Side-chain swaps in an antibody Fv against a macro domain-containing protein

The target is a macro domain-containing protein with this sequence: MIEERIKGDVFPYLMKKDNNFDAFVHGCNCFCTMGKGIAPLVKKHFYAAYEADLLTEKGDRSKLGDYTWAWFNEYKLEIINAYTQYDYRKAYGDTDINVSYHAIREVFRKLNKDYRGCRFAIPKIGAGLAGGDWELIEKIINEETPHLHITLFYLED

The starting Fv is: VH: QVQLVQSGAEVKKPGASVKVSCKGSGYTFTSYIMHWVRQAPGQRLEWIGEIYPKNGSTRYNQKFKGRVTLTVDISASTAYMELSSLRSEDTAVYYCARQHNLQYVIDIWGQGTLVTVSS VL: DVVMTQSPLSLPVTPGEPASISCRSSQSLVSEYGVKLLNWYLQKPGQSPQLLIYGGSNQASGVPDRFSGSGSGTDFTLKISRVEAEDVGVYYCMQFLQKPYTFGQGTKVEIK

Here is the predicted structure of the unmutated complex.
């Protein structure tokens, strides 16, 4: 569950040898594009995570609710690409929301089992540019992650 | 903890069959492809095939064509490898090993199962 | 089938000294996006293989910093910067480009 909240840029907290985290999770689309939001910084600082995403099939909807990963031995840190939205583009005017709440629930359920007991850092996954309701997303994450120790990093109240 | 625990050693006669089990624990069994790999005495590792538990999809090394069958029991989180028409050259340690379905990495291996084929 | 060739096949070492193992493939192991489909394993005496390096150069979780991978195309190298007694065993490279997946012959590292 989310046990701690820190206002600030997450990358300085991740990029040191004695950080307090086992993993960092960020939201990804299914088209292997890391062009907006936090994703360009993941690509810049954690390039092997971008490579893991590139090896998946572009546009594969079955990635929703699943993840890829890359290990960074320098920081003892796993970077997790969580497939929480299908497309990076806005489709039609009937919705401004690219995030899938079902995919968020499914991926965090898997992470709760696969990374039991681990300390996670996350941004506001699915909020902002993805258009999701953070209050709902946080509720879903907390419901699905009783075995994870999650710290939320955010820039604005 | 993530573990792959295999069934015990087996001694078989030529022409018989063997079925090796591999039980996975501590992870989402249906998200990982299960590979089977063998190592004959003094020889390199040799890939036998793979099964994806989510949909039962299989791929086999053609060297074993018609002699190997891979199956899973999802409710038991267990994969099986059956090798038929055994020959003395099938004497080897047989390993199961997992791969996340979206990654090109085999990361965790079972302890191995010695299969001895002798007259 | 992709043929994997390791050298040397036997590598006696003195503890504290560096070691280097070469792996060559019969065809390029680099994907169209530049990602390398080459992994390294260590099989310690009496144990199953354990992952050391994936994607040509990425260390697996729990692997000491003294292990590093490099190379591209058809030529790849595993280096141990300072060999320790616990590093003895057989090292294998494995290609993940195409089925059947294939391994090198192995390199036996042992203490002089």
């Amino acid at each position: 569950m989310i046990e701690e909240r820190i206002k600030g840029d997450v990358f300085p907290y991740l990029m040191k040898k004695d950080n307090n985290f086992d993993a960092f999770v960020h939201g990804c689309n299914c088209f292997c594009t890391m062009g907006k939001g936090i994703a360009p910084l993941v690509k810049k600082h954690f390039y092997a995570a971008y490579e893991a995403d590139l090896l998946t099939e572009k546009g594969d909807r079955s990635k929703l609710g699943d993840y890829t990963w890359a290990w960074f031995n320098e920081y003892k840190l796993e970077i997790i690409n969580a497939y929480t939205q299908y497309d990076y583009r806005k489709a039609y005017g009937d919705t401004d929301i690219n995030v899938s709440y079902h995919a968020i629930r499914e991926v965090f359920r898997k992470l709760n089992k696969d990374y039991r007991g681990c300390r996670f850092a996350i941004p506001k996954i699915g909020a902002g540019l993805a258009g999701g309701d953070w209050e709902l997303i946080e509720k879903i994450i907390n419901e699905e992650t009783p075995h994870l120790h999650i710290t939320l990093f955010y820039l604005e109240d | 903890q993530v573990q792959l625990v295999q069934s015990g050693a087996e001694v078989k006669k030529p022409g018989a069959s063997v079925k090796v089990s591999c039980k996975g624990s501590g992870y989402t069994f249906t998200s990982y492809i299960m590979h089977w790999v063998r190592q004959a005495p003094g020889q390199r590792l040799e890939w036998i095939g793979e099964i994806y538990p989510k949909n039962g999809s299989t791929r086999y090394n053609q060297k074993f064509k018609g002699r190997v069958t891979l199956t899973v029991d999802i409710s038991a989180s267990t994969a099986y490898m059956e090798l038929s028409s055994l020959r003395s050259e099938d004497t080897a340690v047989y390993y199961c090993a997992r791969q996340h379905n979206l990654q090109y990495v085999i990361d965790i291996w079972g302890q191995g199962t010695l299969v001895t084929v002798s007259s | 089938d992709v043929v994997m060739t390791q050298s040397p096949l036997s590598l006696p070492v003195t503890p504290g000294e560096p070691a280097s193992i070469s792996c060559r493939s019969s065809q390029s192991l680099v994907s169209e996006y530049g990602v390398k489909l080459l992994n390294w394993y260590l099989q310690k005496p009496g144990q199953s293989p354990q992952l050391l390096i994936y994607g040509g150069s990425n260390q697996a979780s729990g692997v000491p910093d003294r292990f590093s991978g490099s190379g591209s195309g058809t030529d790849f190298t595993l280096k141990i910067s300072r060999v320790e007694a616990e590093d003895v065993g057989v090292y294998y490279c494995m290609q993940f480009l195409q089925k059947p997946y294939t391994f090198g012959q192995g390199t036996k590292v042992e203490i002089k």

All structures and effects on binding described here are computer predictions, not laboratory measurements.

The first variant, light Y33D in CDR-L1 (numbering is sequential along each chain), is predicted to destabilize the complex greatly. The original tyrosine lies against target L54 and K58. The variant cannot be placed reliably on the target, so no new contacts explain the loss. The starting design remains the current lead.

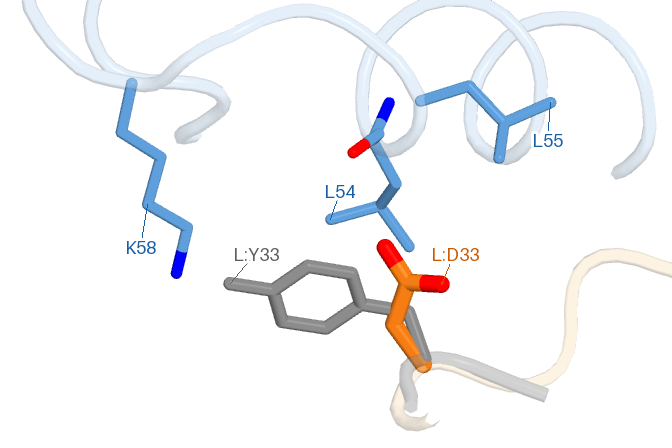
Light Y33D is laid onto the earlier pose near target L54, L55 and K58, with the old side chain gray, the new one orange and the target's residues blue. Throughout, dashed lines are the polar contacts of just the one model drawn; the text goes by what most predictions agree on, which may be fewer bonds.

Pairing light Y33F with light V35G is predicted to weaken binding severely. Phenylalanine keeps the ring that meets target L54, but glycine removes the side chain that rests on target E51 and L55. Lost packing and a looser loop may be responsible, although the pose is uncertain and neither swap is tested alone. Both are dropped.

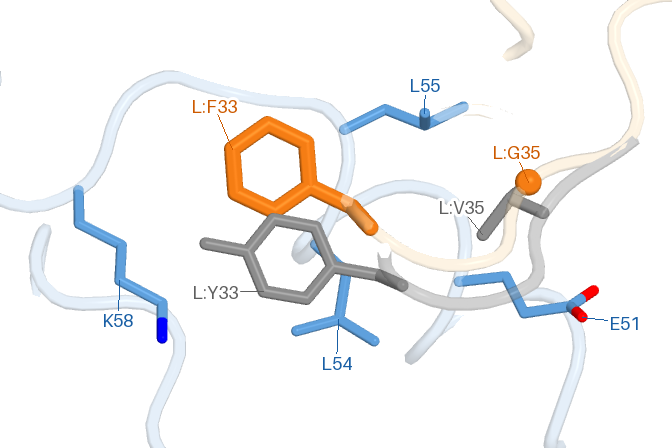
Light Y33F and V35G are laid onto the earlier pose beside target E51, L54, L55 and K58.

Light Y33F with the framework swap light Y54R is predicted to destabilize the complex, so the current lead stands. Light F33 still reaches target L54, though not K58. Light Y54 lies against target W69 and hydrogen-bonds to the W71 backbone, whereas arginine only grazes target A52 and W69. This aromatic patch probably suits a ring better than a flexible, charged side chain.

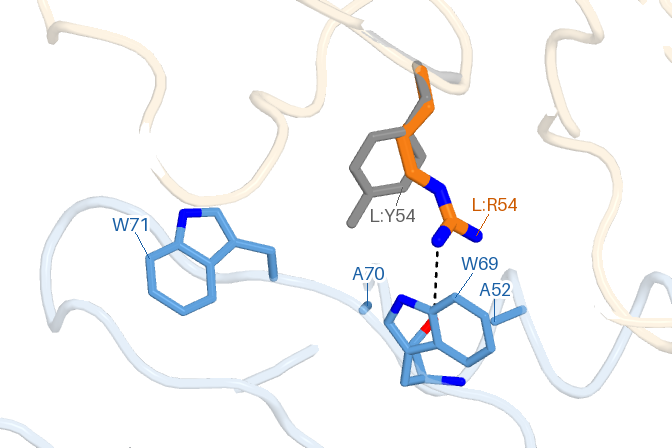
Light Y54R is shown with target A52, W69, A70 and W71.

In CDR-H1, heavy G26D and Y27N together are predicted to weaken binding sharply, and neither is kept. In the current lead, heavy G26 brushes target K113, and the backbone of heavy Y27 hydrogen-bonds to it. Replacing glycine can restrict a loop's shape, but with no dependable pose for the variant, the cause stays open.

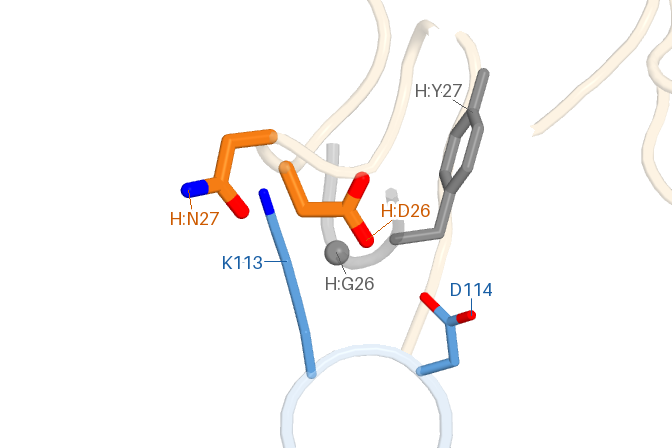
Heavy G26D and Y27N are laid onto the earlier pose near target K113 and D114.

A variant combining light Y33D, Q59H and A60I is predicted to leave binding about the same and is not adopted. Light D33 trades packing for a salt bridge with target K58. In CDR-L2, light H59 stays against target N73 but loses the hydrogen bond, while light I60 reaches target W69 where alanine only skimmed W71 and N73. Since light Y33D alone fares so badly, the other swaps appear to compensate for it.

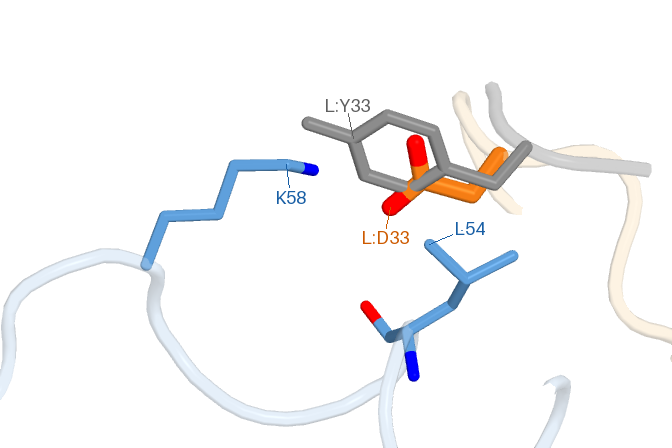
Light Y33D is shown with target L54 and K58.

Heavy N101R and Y104K, both in CDR-H3, are predicted to stabilize the complex, and this variant becomes the current lead. Heavy N101 scarcely reaches target D66, but the longer, positive arginine forms a salt bridge with it and a hydrogen bond to the backbone of target S62. Heavy K104 makes less contact with target L55 than tyrosine did, and heavy V105 comes away from target W69. The arginine's new bonds plausibly outweigh these losses, though the swaps are not tested separately.

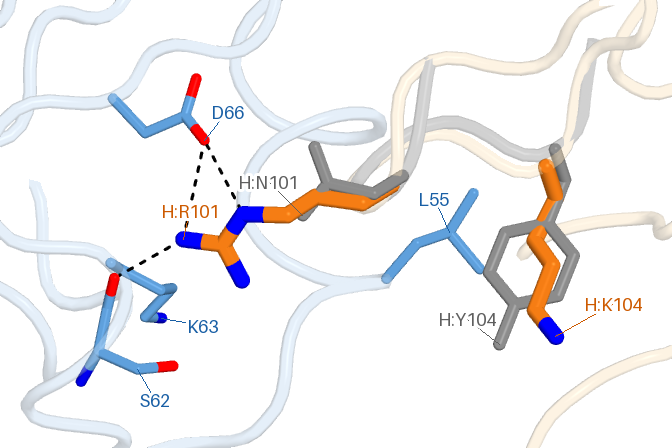
Heavy N101R and Y104K are shown with target L55, S62, K63 and D66.

Adding heavy P53T, heavy H100K and light Y33Q is predicted to strengthen binding, and all three carry forward. Lysine at heavy 100 turns a hydrogen bond with target D66 into a salt bridge and keeps the contacts with target Y67. Light Q33 settles against target L54, which the tyrosine only grazed in the previous lead. Heavy 53, in CDR-H2, has no lasting target contact before or after. Nearby, heavy Q103 and V105 gain contacts with target W69, heavy R101 gains a hydrogen bond to target S62 but loses its salt bridge, and heavy Y32 loses a hydrogen bond to target Y67. No single swap can take the credit.

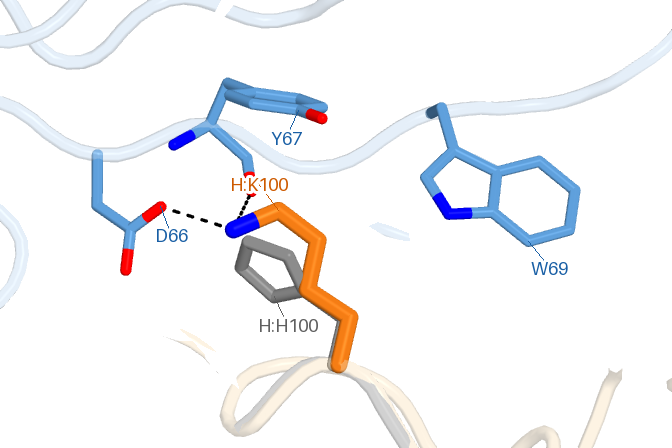
Heavy H100K is shown with target D66, Y67 and W69.

The single CDR-H1 swap heavy T28Y is predicted to stabilize the complex and joins the current lead. Threonine touches target K110 and hydrogen-bonds to target D114 through both side chain and backbone. Tyrosine keeps the backbone bond and spreads across R109, K110 and K113 on the target helix, whose long side chains probably offer the ring a broad surface. Heavy S31 now meets target K110 and heavy Y32 engages target D114, although some CDR-H3 hydrogen bonds are lost.

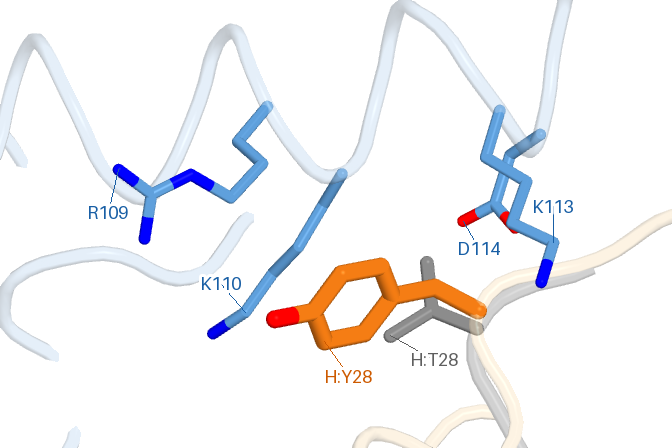
Heavy T28Y is shown with target R109, K110, K113 and D114.

With heavy Y27E and Y28W, binding is predicted to weaken greatly, and the pair is set aside. Heavy E27 lies against target K113, which tyrosine only brushed. Heavy W28 covers the same helix residues as Y28 but lacks the backbone hydrogen bond to target D114. Heavy S31, Y32 and Q103 also lose packing, which suggests that the loops sit less well.

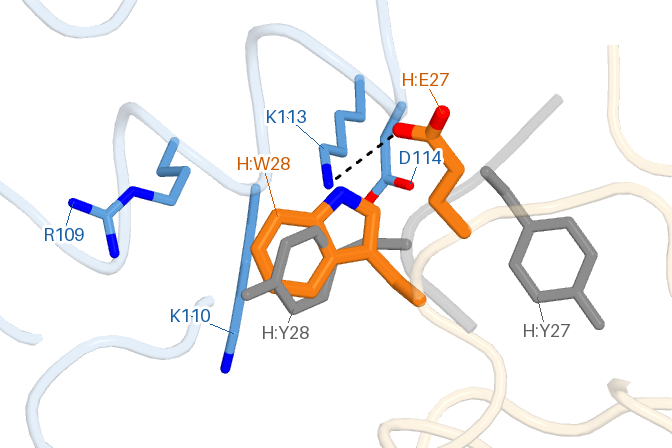
Heavy Y27E and Y28W are shown with target R109, K110, K113 and D114.

Heavy Y27R, heavy R101K and light N58R together are predicted to destabilize the complex severely, leaving the current lead in place. Heavy R27 brings a positive charge close to target R109, and heavy Y28, S31 and Y32 lose contacts with that helix. Heavy K101 retains arginine's charge but neither its bond to target S62 nor its salt bridge with D66, which is present again in the current lead. Light R58 gains contact with target A48 and the W71 backbone, apparently too little to compensate.

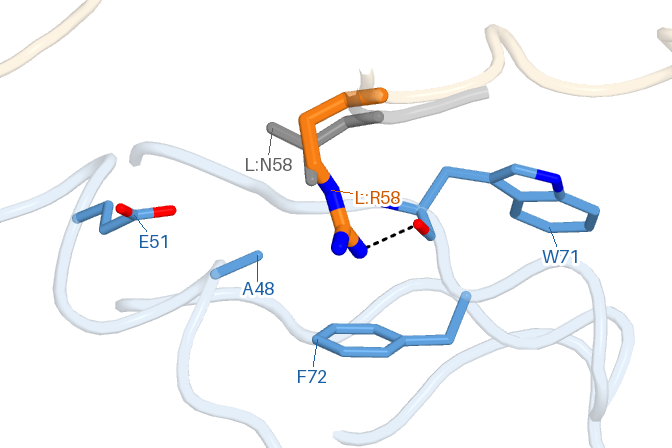
Light N58R is shown with target A48, E51, W71 and F72.

On its own, heavy Y28I is predicted to weaken binding by a large margin and is discarded. Isoleucine still touches target K110 and K113 but loses R109 and the backbone bond to D114, while heavy S31 and Y32 lose their hold on the helix. Hydrophobicity alone seems insufficient here, as a short, branched side chain cannot span what a flat ring does.

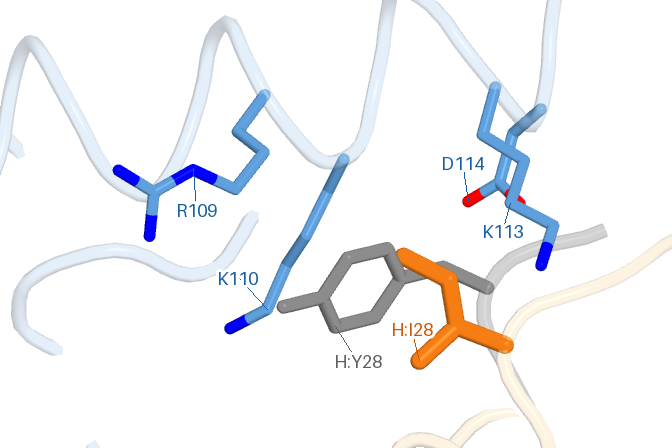
Heavy Y28I is shown with target R109, K110, K113 and D114.

Restoring histidine through heavy K100H makes little predicted difference to binding, so lysine stays. The salt bridge with target D66 becomes a hydrogen bond, a bond to the target Y67 backbone returns, and packing against that residue persists. Either side chain appears to serve, so the earlier three-swap gain may owe little to this lysine.

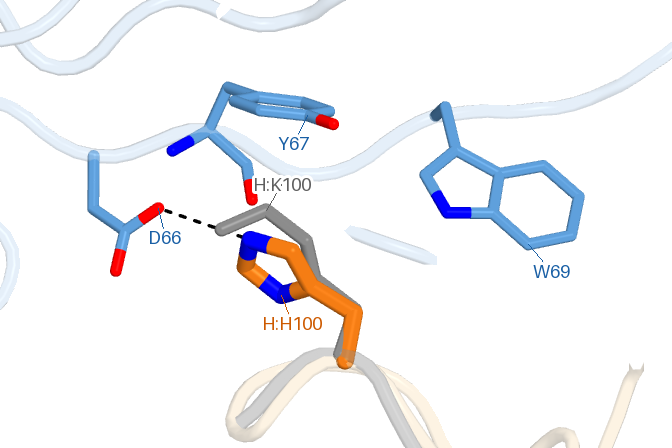
Heavy K100H is shown with target D66, Y67 and W69.

Heavy Y28W with light L37V is predicted to leave the complex about as stable as before, and the current lead is retained. Tryptophan covers target R109, K110 and K113 and this time keeps the backbone bond to D114, although heavy Y32 loses that partner. The shorter light V37 only skims target L55, where leucine fits closely. Tryptophan can thus be tolerated, which casts suspicion on heavy Y27E in the earlier pairing.

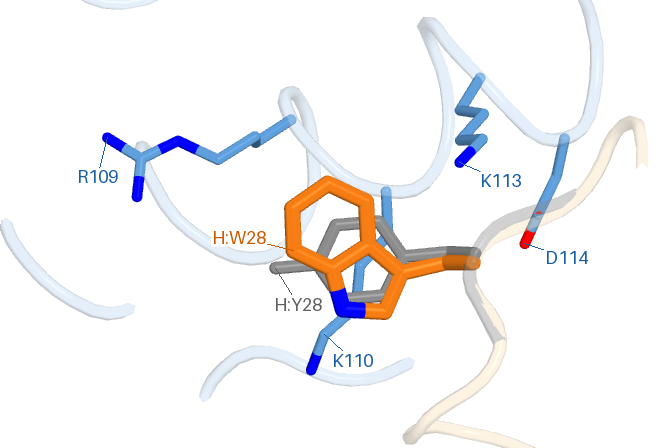
Heavy Y28W is shown with target R109, K110, K113 and D114.

Light S61V in CDR-L2 is predicted neither to strengthen nor to weaken binding appreciably, and it is not carried forward. Serine and valine both rest on target W71, and the extra hydrophobic bulk finds no new partner.

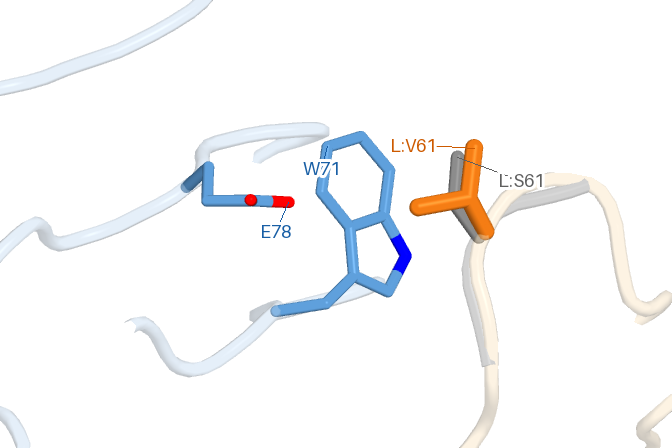
Light S61V is shown with target W71 and E78.

The best design overall carries heavy T28Y, P53T, H100K, N101R and Y104K with light Y33Q, and it is predicted to bind far more strongly than the starting Fv. Its sequence is: VH: QVQLVQSGAEVKKPGASVKVSCKGSGYYFTSYIMHWVRQAPGQRLEWIGEIYTKNGSTRYNQKFKGRVTLTVDISASTAYMELSSLRSEDTAVYYCARQKRLQKVIDIWGQGTLVTVSS VL: DVVMTQSPLSLPVTPGEPASISCRSSQSLVSEQGVKLLNWYLQKPGQSPQLLIYGGSNQASGVPDRFSGSGSGTDFTLKISRVEAEDVGVYYCMQFLQKPYTFGQGTKVEIK

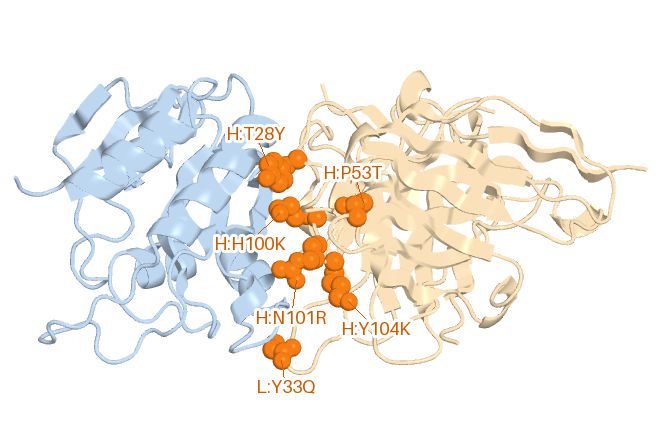
The whole final complex shows the target in pale blue, the binder in pale orange and the side chains that differ from the start as orange spheres.

Against this target, the predictions favor an aromatic ring at heavy 28, lying across target R109, K110 and K113 with its backbone bonded to D114. Tyrosine there gives the only gain traced to a single swap. Around target D66, they favor arginine at heavy 101 and a hydrogen-bond donor, lysine or histidine, at heavy 100. Heavy L102, Q103 and V105, which are never varied, supply packing along the target strand from D66 to W69.

On the light chain, the predictions favor keeping Y54 against target W69 and W71, and a hydrophobic side chain at light 35 against target L55. Light 33 accommodates glutamine, and light 37 and 61 tolerate valine. They argue against isoleucine at heavy 28 and against aspartate introduced alone at light 33. With less certainty, because these swaps come in combinations, they also disfavor replacing heavy G26 or Y27, lysine at heavy 101, glycine at light 35 and arginine at light 54.